# Mutating a nanobody against a VWFA domain-containing protein

Target, a VWFA domain-containing protein: MPNPNRRHITVILDRSGSMDRIKDDAEGGLKAFLAAQHGHPAETLISLYQFDHRYDVVYEYRPLTDLPDFTLLPAGKTALLDAIGTTLTRMQDHLEAMPDGERPSEIIVVILTDGHENASTRWRSRTAIRHLIEEQTRHGWTFHYLDATPDAFTNAAHLGIRPDTTLRFSTDRTAEALARLGRVTSHGEQGFTDDDRDATSH

Starting nanobody, numbered sequentially along the chain: QVQLQESGGGLVQAGGSLRLSCVASGRTSGIFLNVWFRQAPGKERKFVAAISRRGTTYAESVKGRFTISRDNAKNTVHLQMNSLKPEDTAVYYCHSIHRKEAAEYWGKGTQVTVSS

Predicted complex (target, then binder):
Amino acid sequence: MPNPNRRHITVILDRSGSMDRIKDDAEGGLKAFLAAQHGHPAETLISLYQFDHRYDVVYEYRPLTDLPDFTLLPAGKTALLDAIGTTLTRMQDHLEAMPDGERPSEIIVVILTDGHENASTRWRSRTAIRHLIEEQTRHGWTFHYLDATPDAFTNAAHLGIRPDTTLRFSTDRTAEALARLGRVTSHGEQGFTDDDRDATSH
Amino acid sequence: QVQLQESGGGLVQAGGSLRLSCVASGRTSGIFLNVWFRQAPGKERKFVAAISRRGTTYAESVKGRFTISRDNAKNTVHLQMNSLKPEDTAVYYCHSIHRKEAAEYWGKGTQVTVSS
Repeated sequence: MPNPNRRHITVILDRSGSMDRIKDDAEGGLKAFLAAQHGHPAETLISLYQFDHRYDVVYEYRPLTDLPDFTLLPAGKTALLDAIGTTLTRMQDHLEAMPDGERPSEIIVVILTDGHENASTRWRSRTAIRHLIEEQTRHGWTFHYLDATPDAFTNAAHLGIRPDTTLRFSTDRTAEALARLGRVTSHGEQGFTDDDRDATSH
Repeated sequence: QVQLQESGGGLVQAGGSLRLSCVASGRTSGIFLNVWFRQAPGKERKFVAAISRRGTTYAESVKGRFTISRDNAKNTVHLQMNSLKPEDTAVYYCHSIHRKEAAEYWGKGTQVTVSS
């Protein structure tokens, strides 16, 4: 039986070259988003992955009270499908190895990107990624998709992510988007509101 | 790298049962998720059931009537279909997701026809 007082937040953070325009706001906003999780009553574990055409584990399953610092150094291309596929299979393997009483009862995956897929080499099928995301959603996982492009909602739909957990943001509103995510995830809300969408894009 | 072959389809009366099988060959050790989809004529391909090491999931329309299972020794996934309805008439496709190299594989499908 999963632990009802434990949750896991996984962040899949785009670090492709186009992220350079928003790196300070993305870095600072993400750090503030993570700090906001102290307001949630459950014990929160955090995993952070960064990707461009490469994939880096920054840290995994760290207590919210003991997170290493990180730096966003944008470069490279956007291997979004590889990042998602690799992350989801790693998460599944880890959950299978955990004793039932240590497994989180709530699992949240945050994807933050400002680009379109253009570099994946292992997970080349968007349909396969959609099926993986849909399967984890059927198991009760929540996917939040934050995308700086005009195509954010179309991109989310192709990935199988619900519109009410998708947020399009203008690059000058990056910190606001992460603050809105912080509210939704720390207050147990099911998704973004029209006010959230109005506040994050032009 | 992985080849999938469905079998067990056919014509059956409403209320009857069928058991579909999907045999995987090739580099099967990396298969992470097995899924059954179905496609009725003129309609989108729809999710039916899935199995992984974490368990099984079902579309609401088949819950309680269909059971997905896996025989790891034979690299075979089964779909036991009971209490069949005319609405279950479709081509049933086996699908697998592999964690290495190619992301997904599909079988060619097997026809299931449920008559009134």

All structures and binding outcomes here are predictions from modelled complexes, not measurements.

## E101Y

If we make E101Y in the nanobody, do we lose predicted affinity?

Prediction: Yes, affinity falls relative to the parent, meaning the best design so far. E101, in CDR3, only grazes the target's R122. With tyrosine there, the complex cannot be modelled confidently. Losing a negative charge near an arginine may matter, but so faint a contact explains little.

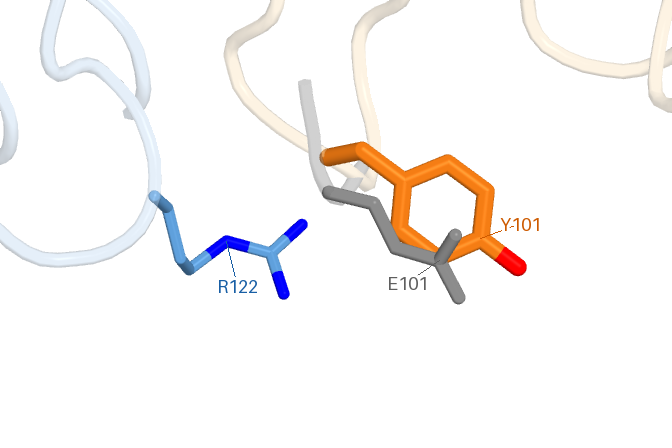
E101Y overlaid on the parent's pose near R122, with the old side chain gray, the new one orange and target residues blue. Dashes in these pictures mark polar contacts in a single prediction; only those that persist from model to model count as bonds in the text.

## R99S

What does R99S do to predicted affinity for the target?

Prediction: It leaves it about the same. Serine gives up this CDR3 arginine's salt bridge to the target's D93 and rests against T89 instead. The binder's K100 backbone and A102 both pick up contacts with the target's R122, which may compensate. The parent stays.

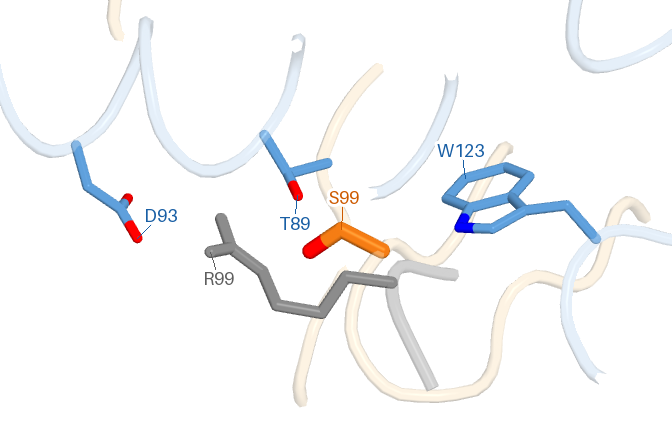
R99S with target residues T89, D93 and W123.

## I97H and E101R

Assess whether I97H with E101R damages modelled binding.

Prediction: It does; binding suffers badly. In the parent, CDR3's I97 packs against the target's W123, A128 and L132, while this design has no reliable pose. Histidine brings polarity to a hydrophobic patch, and arginine puts positive charge near the target's R122. Either could be responsible.

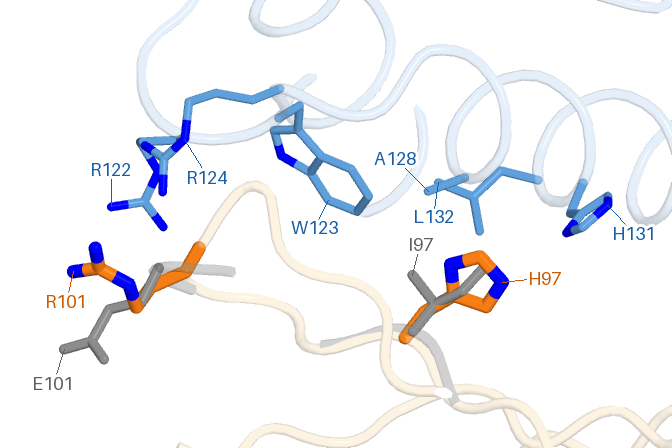
I97H and E101R overlaid on the parent's pose, with target residues including R122, W123, A128 and L132.

## I97V

If we make I97V, is affinity expected to drop?

Prediction: Yes, sharply. Valine keeps isoleucine's hydrophobic, branched character and is just one carbon smaller, yet no convincing complex emerges. The patch formed by the target's W123, A128 and L132 seems to need a close fit as well as a nonpolar partner.

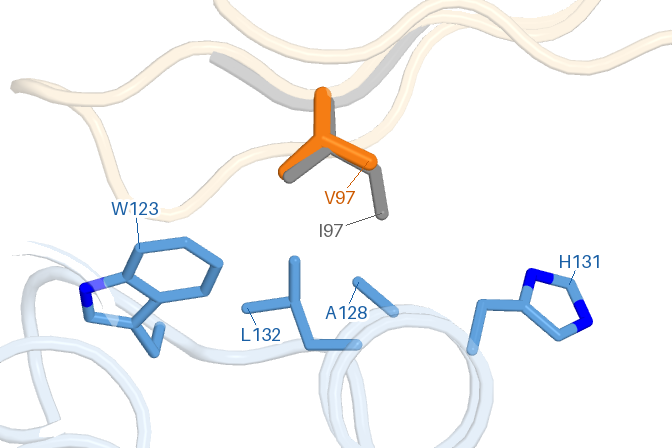
I97V overlaid on the parent's pose, with target residues W123, A128, H131 and L132.

## S52K

A basic question: what does S52K do to computed affinity?

Prediction: It greatly reduces it. S52, in CDR2, has no consistent contact with the target, and the lysine design's placement is uncertain. The contacts offer no explanation, though a long, charged side chain might disturb the loop.

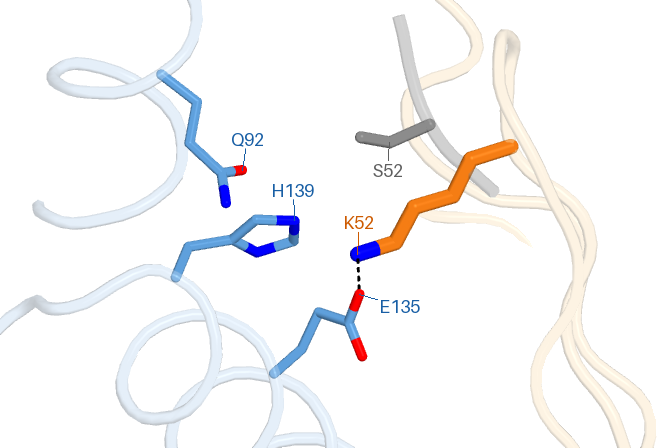
S52K with target residues Q92, E135 and H139.

## H98S

Assess whether H98S harms predicted binding.

Prediction: It doesn't; binding improves greatly. Both histidine and serine at this CDR3 position only brush the target's W123, so the differences lie elsewhere. The binder's K100 backbone gains a hydrogen bond to the target's R122, and A102 packs against that arginine. The binder's E104 switches its hydrogen bond from S125 to H131, while F37 loses contact with H131 and I97 with A128.

A smaller residue may let CDR3 settle differently, although R99S made the same R122 contacts without benefit. This design becomes the parent.

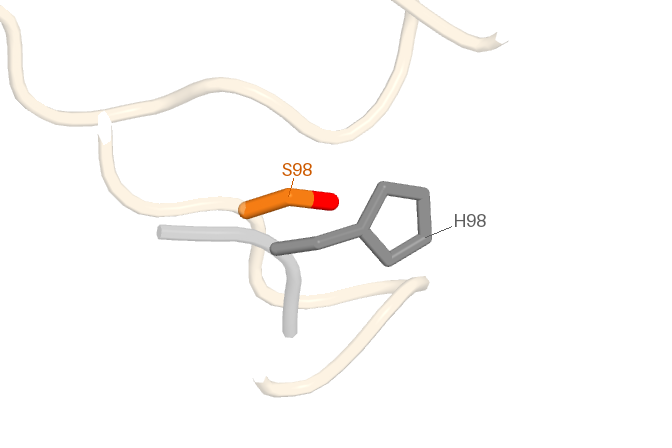
H98S, with no target residue close enough to be drawn.

## R54Y

If we make R54Y, do we lose predicted affinity?

Prediction: Yes, a great deal. In this parent, CDR2's R54 lies against the target's Q92, H139 and W141 and hydrogen-bonds to Q136. Tyrosine yields no dependable pose. Perhaps a rigid ring cannot fit where a flexible chain does.

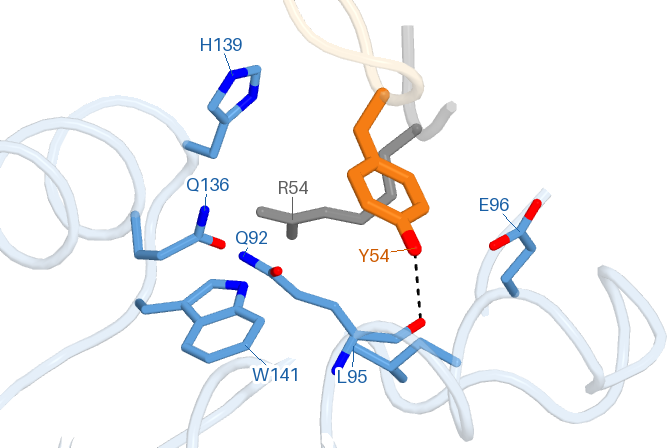
R54Y with target residues including Q92, Q136, H139 and W141.

## A102I

What does A102I do to modelled affinity?

Prediction: It reduces it severely. A102, in CDR3, nestles against R122 and W123 in a target loop. With isoleucine the binder cannot be placed with confidence, suggesting too little room for a larger, branched side chain.

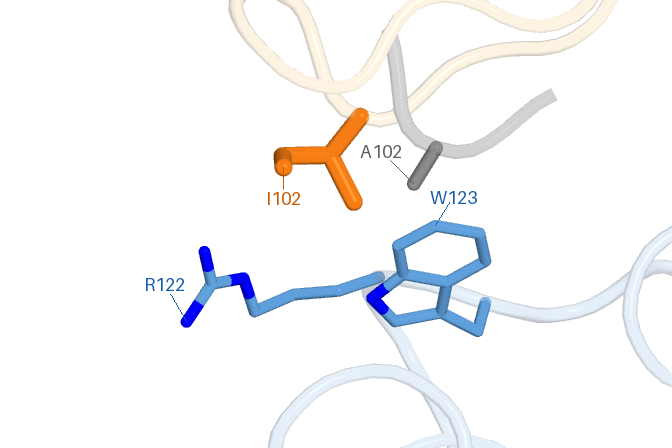
A102I with target residues R122 and W123.

## I97Y and A103W

Assess whether I97Y with A103W damages predicted binding.

Prediction: It does; binding suffers heavily. The parent's I97 packs against the target's W123, H131 and L132, while A103 just skims W123 and A128. With both replaced, the pose is uncertain. Two large rings may overcrowd this face of CDR3, but their effects cannot be separated.

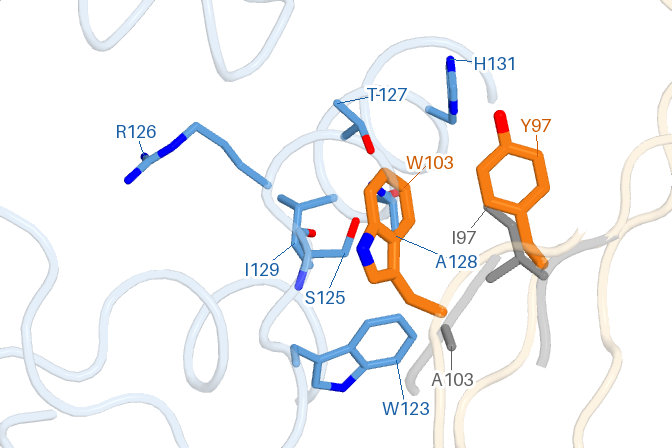
I97Y and A103W overlaid on the parent's pose, with target residues including W123, A128 and H131.

## F32I

If we make F32I, does computed affinity fall?

Prediction: No, it rises substantially. F32, in CDR1, touches the target's T89 and L132, whereas isoleucine keeps only L132. The binder's F37 regains H131 and I97 regains A128, though E104 loses its hydrogen bond to H131. A smaller hydrophobic residue may let its neighbours sit more snugly against the target helix. The new parent carries H98S and F32I.

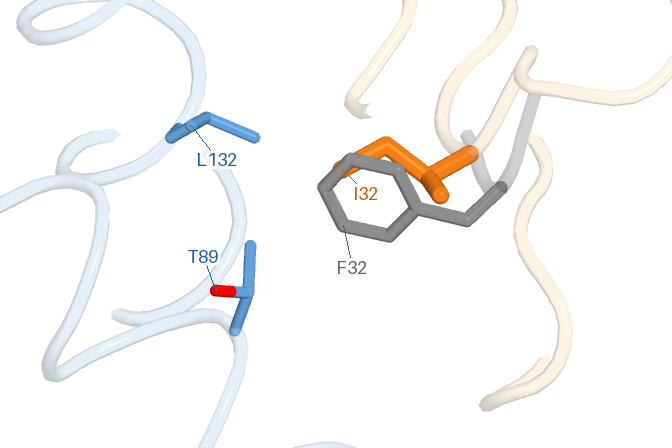
F32I with target residues T89 and L132.

## A102V

And what does A102V do to predicted affinity?

Prediction: It reduces it markedly. Valine still meets the target's R122 and W123, as alanine does, but the parent's hydrogen bond from the R99 backbone to R122 disappears. Together with A102I, this suggests that extra bulk here pushes CDR3 out of position.

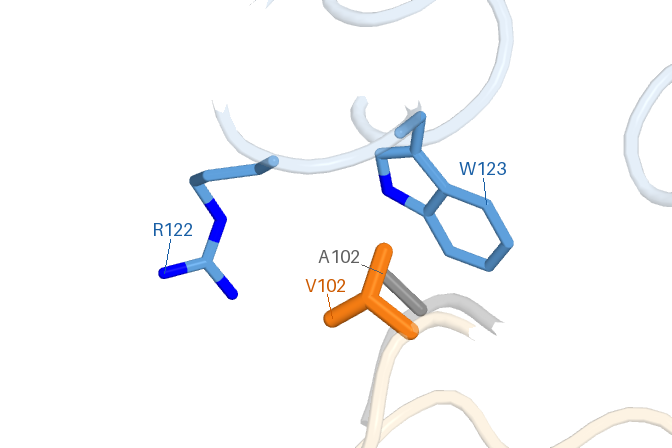
A102V with target residues R122 and W123.

## G55D

Assess whether G55D weakens modelled binding.

Prediction: It does, and by a wide margin. G55, in CDR2, hardly reaches the target's H139. Aspartate packs against that histidine, but the binder's T57 loses its own contact with it, and I97 loses H131. The added side chain may displace a better arrangement.

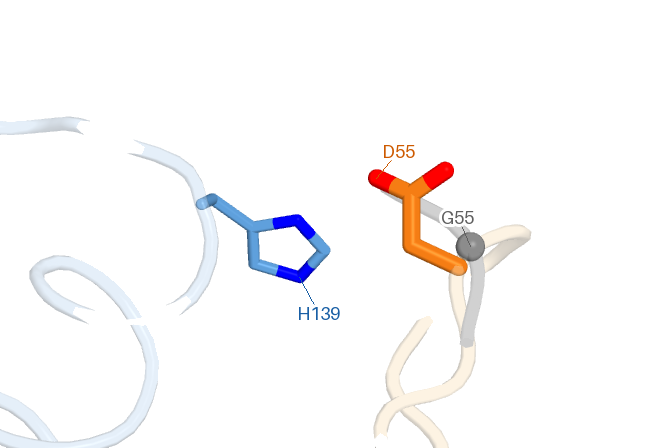
G55D with target residue H139.

## R53F and R54Q

If we make R53F and R54Q together, do we lose predicted affinity?

Prediction: No, we gain it. In CDR2, R53 forms a salt bridge with the target's E96, while phenylalanine packs across Q92, L95 and E96, offering a broad nonpolar face to that helix. At position 54, glutamine drops arginine's contact with Q92, keeps H139, packs against W141, and hydrogen-bonds to Q136 and W141. The binder's L33 also gains contact with L132, and T57 packs against E135.

Neither mutation is tested alone, so the credit is shared. Both join H98S and F32I in the parent.

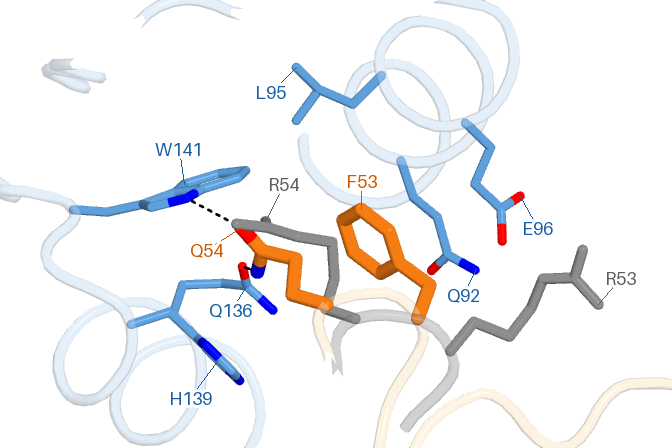
R53F and R54Q with target residues Q92, L95, E96, Q136, H139 and W141.

## G55K

What is the expected effect of G55K on affinity?

Prediction: A large reduction. Glycine only skirts the target's E135 and H139. Lysine leans on H139, but the binder's L33 loses L132, F53 loses L95, and Q54 loses its hydrogen bond to Q136. Since both charges fare poorly here, the loop probably needs glycine's small size or backbone freedom.

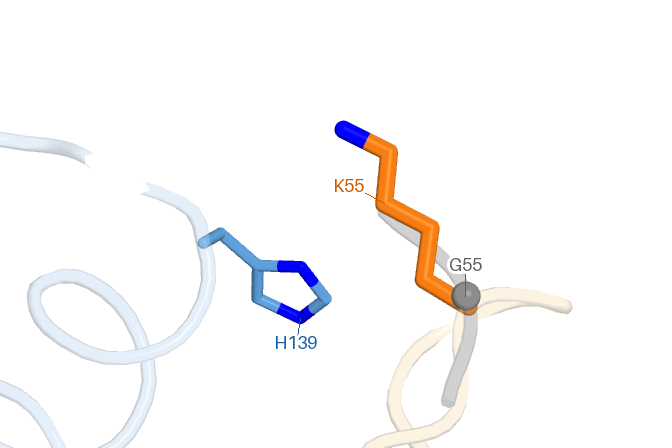
G55K with target residue H139.

## Q54M

Assess whether Q54M damages predicted binding.

Prediction: It doesn't; binding is about stable. Methionine keeps glutamine's packing against the target's H139 and W141 but loses the hydrogen bonds to Q136 and W141. Given the tyrosine result, a flexible, well-fitting side chain seems to matter more than those bonds. The parent retains Q54.

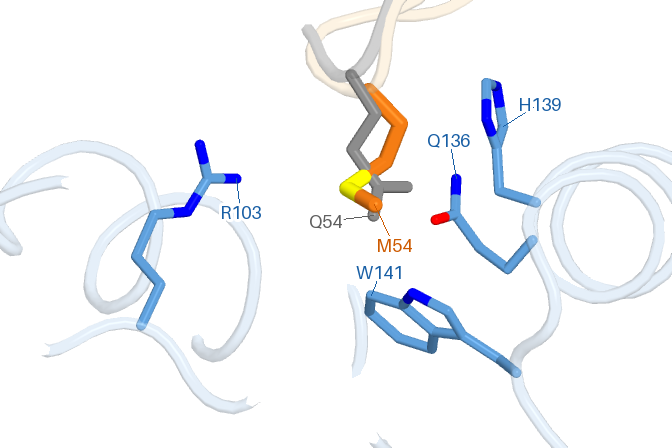
Q54M with target residues including Q136, H139 and W141.

## R99L

If we make R99L, is affinity predicted to fall?

Prediction: Yes, it falls. Leucine keeps arginine's contact with the target's T89 and the backbone hydrogen bond to R122, and trades the D93 salt bridge for packing against Q92 and W123. Meanwhile the binder's I32 and L33 both lose L132, and T57 loses a hydrogen bond to R138. Serine shed the salt bridge without penalty in an earlier parent, so these wider shifts may be the greater problem. R99 stays.

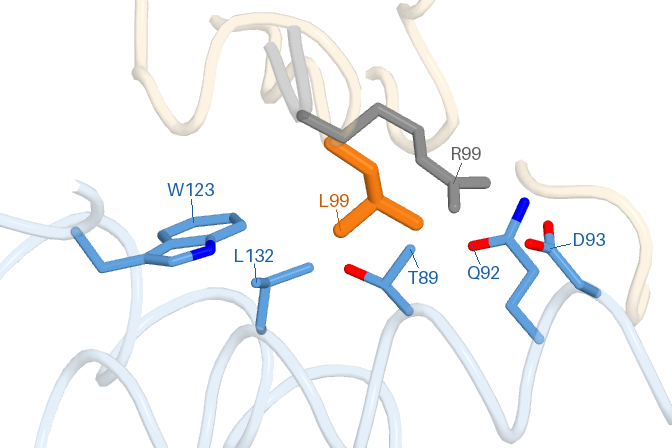
R99L with target residues T89, Q92, D93, W123 and L132.

## The resulting design

The best design carries F32I, R53F, R54Q and H98S. It is predicted to bind far better than the starting nanobody, with a confidently modelled interface.

Final sequence: QVQLQESGGGLVQAGGSLRLSCVASGRTSGIILNVWFRQAPGKERKFVAAISFQGTTYAESVKGRFTISRDNAKNTVHLQMNSLKPEDTAVYYCHSISRKEAAEYWGKGTQVTVSS

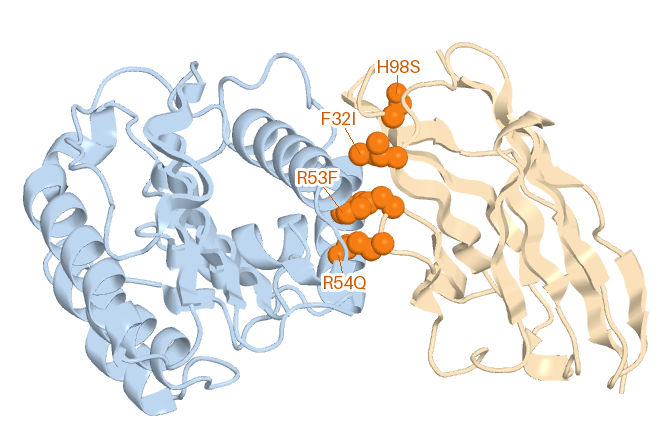
The whole final complex, with the target pale blue, the binder pale orange and the mutated side chains as orange spheres.

## What does this target want from a binder?

The predictions favor closely fitted hydrophobic side chains around the target's W123, A128, H131 and L132, supplied by the binder's I97, I32 and L33. The binder's F37, W106 and H95 also surround H131, and F47 meets R138, though none of these is varied here.

In CDR2, they favor an aromatic F53 against the target's Q92, L95 and E96, paired with a flexible glutamine or methionine at 54 against H139 and W141. The binder's T57 supplies hydrogen bonds to E135 and R138. In CDR3, they favor small residues at 98 and 102, with A102 against the target's R122 and W123. The binder's R99 pairs with D93 and E104 hydrogen-bonds to S125, although serine is tolerated at 99 in the starting design.

The predictions argue against replacing the binder's I97, even with valine, enlarging A102, or adding a charged side chain at G55. They also disfavor lysine at 52, tyrosine at 54 or 101, and leucine at 99. Throughout, a mutation's own new contacts appear to count for less than how well the rest of the interface fits around it.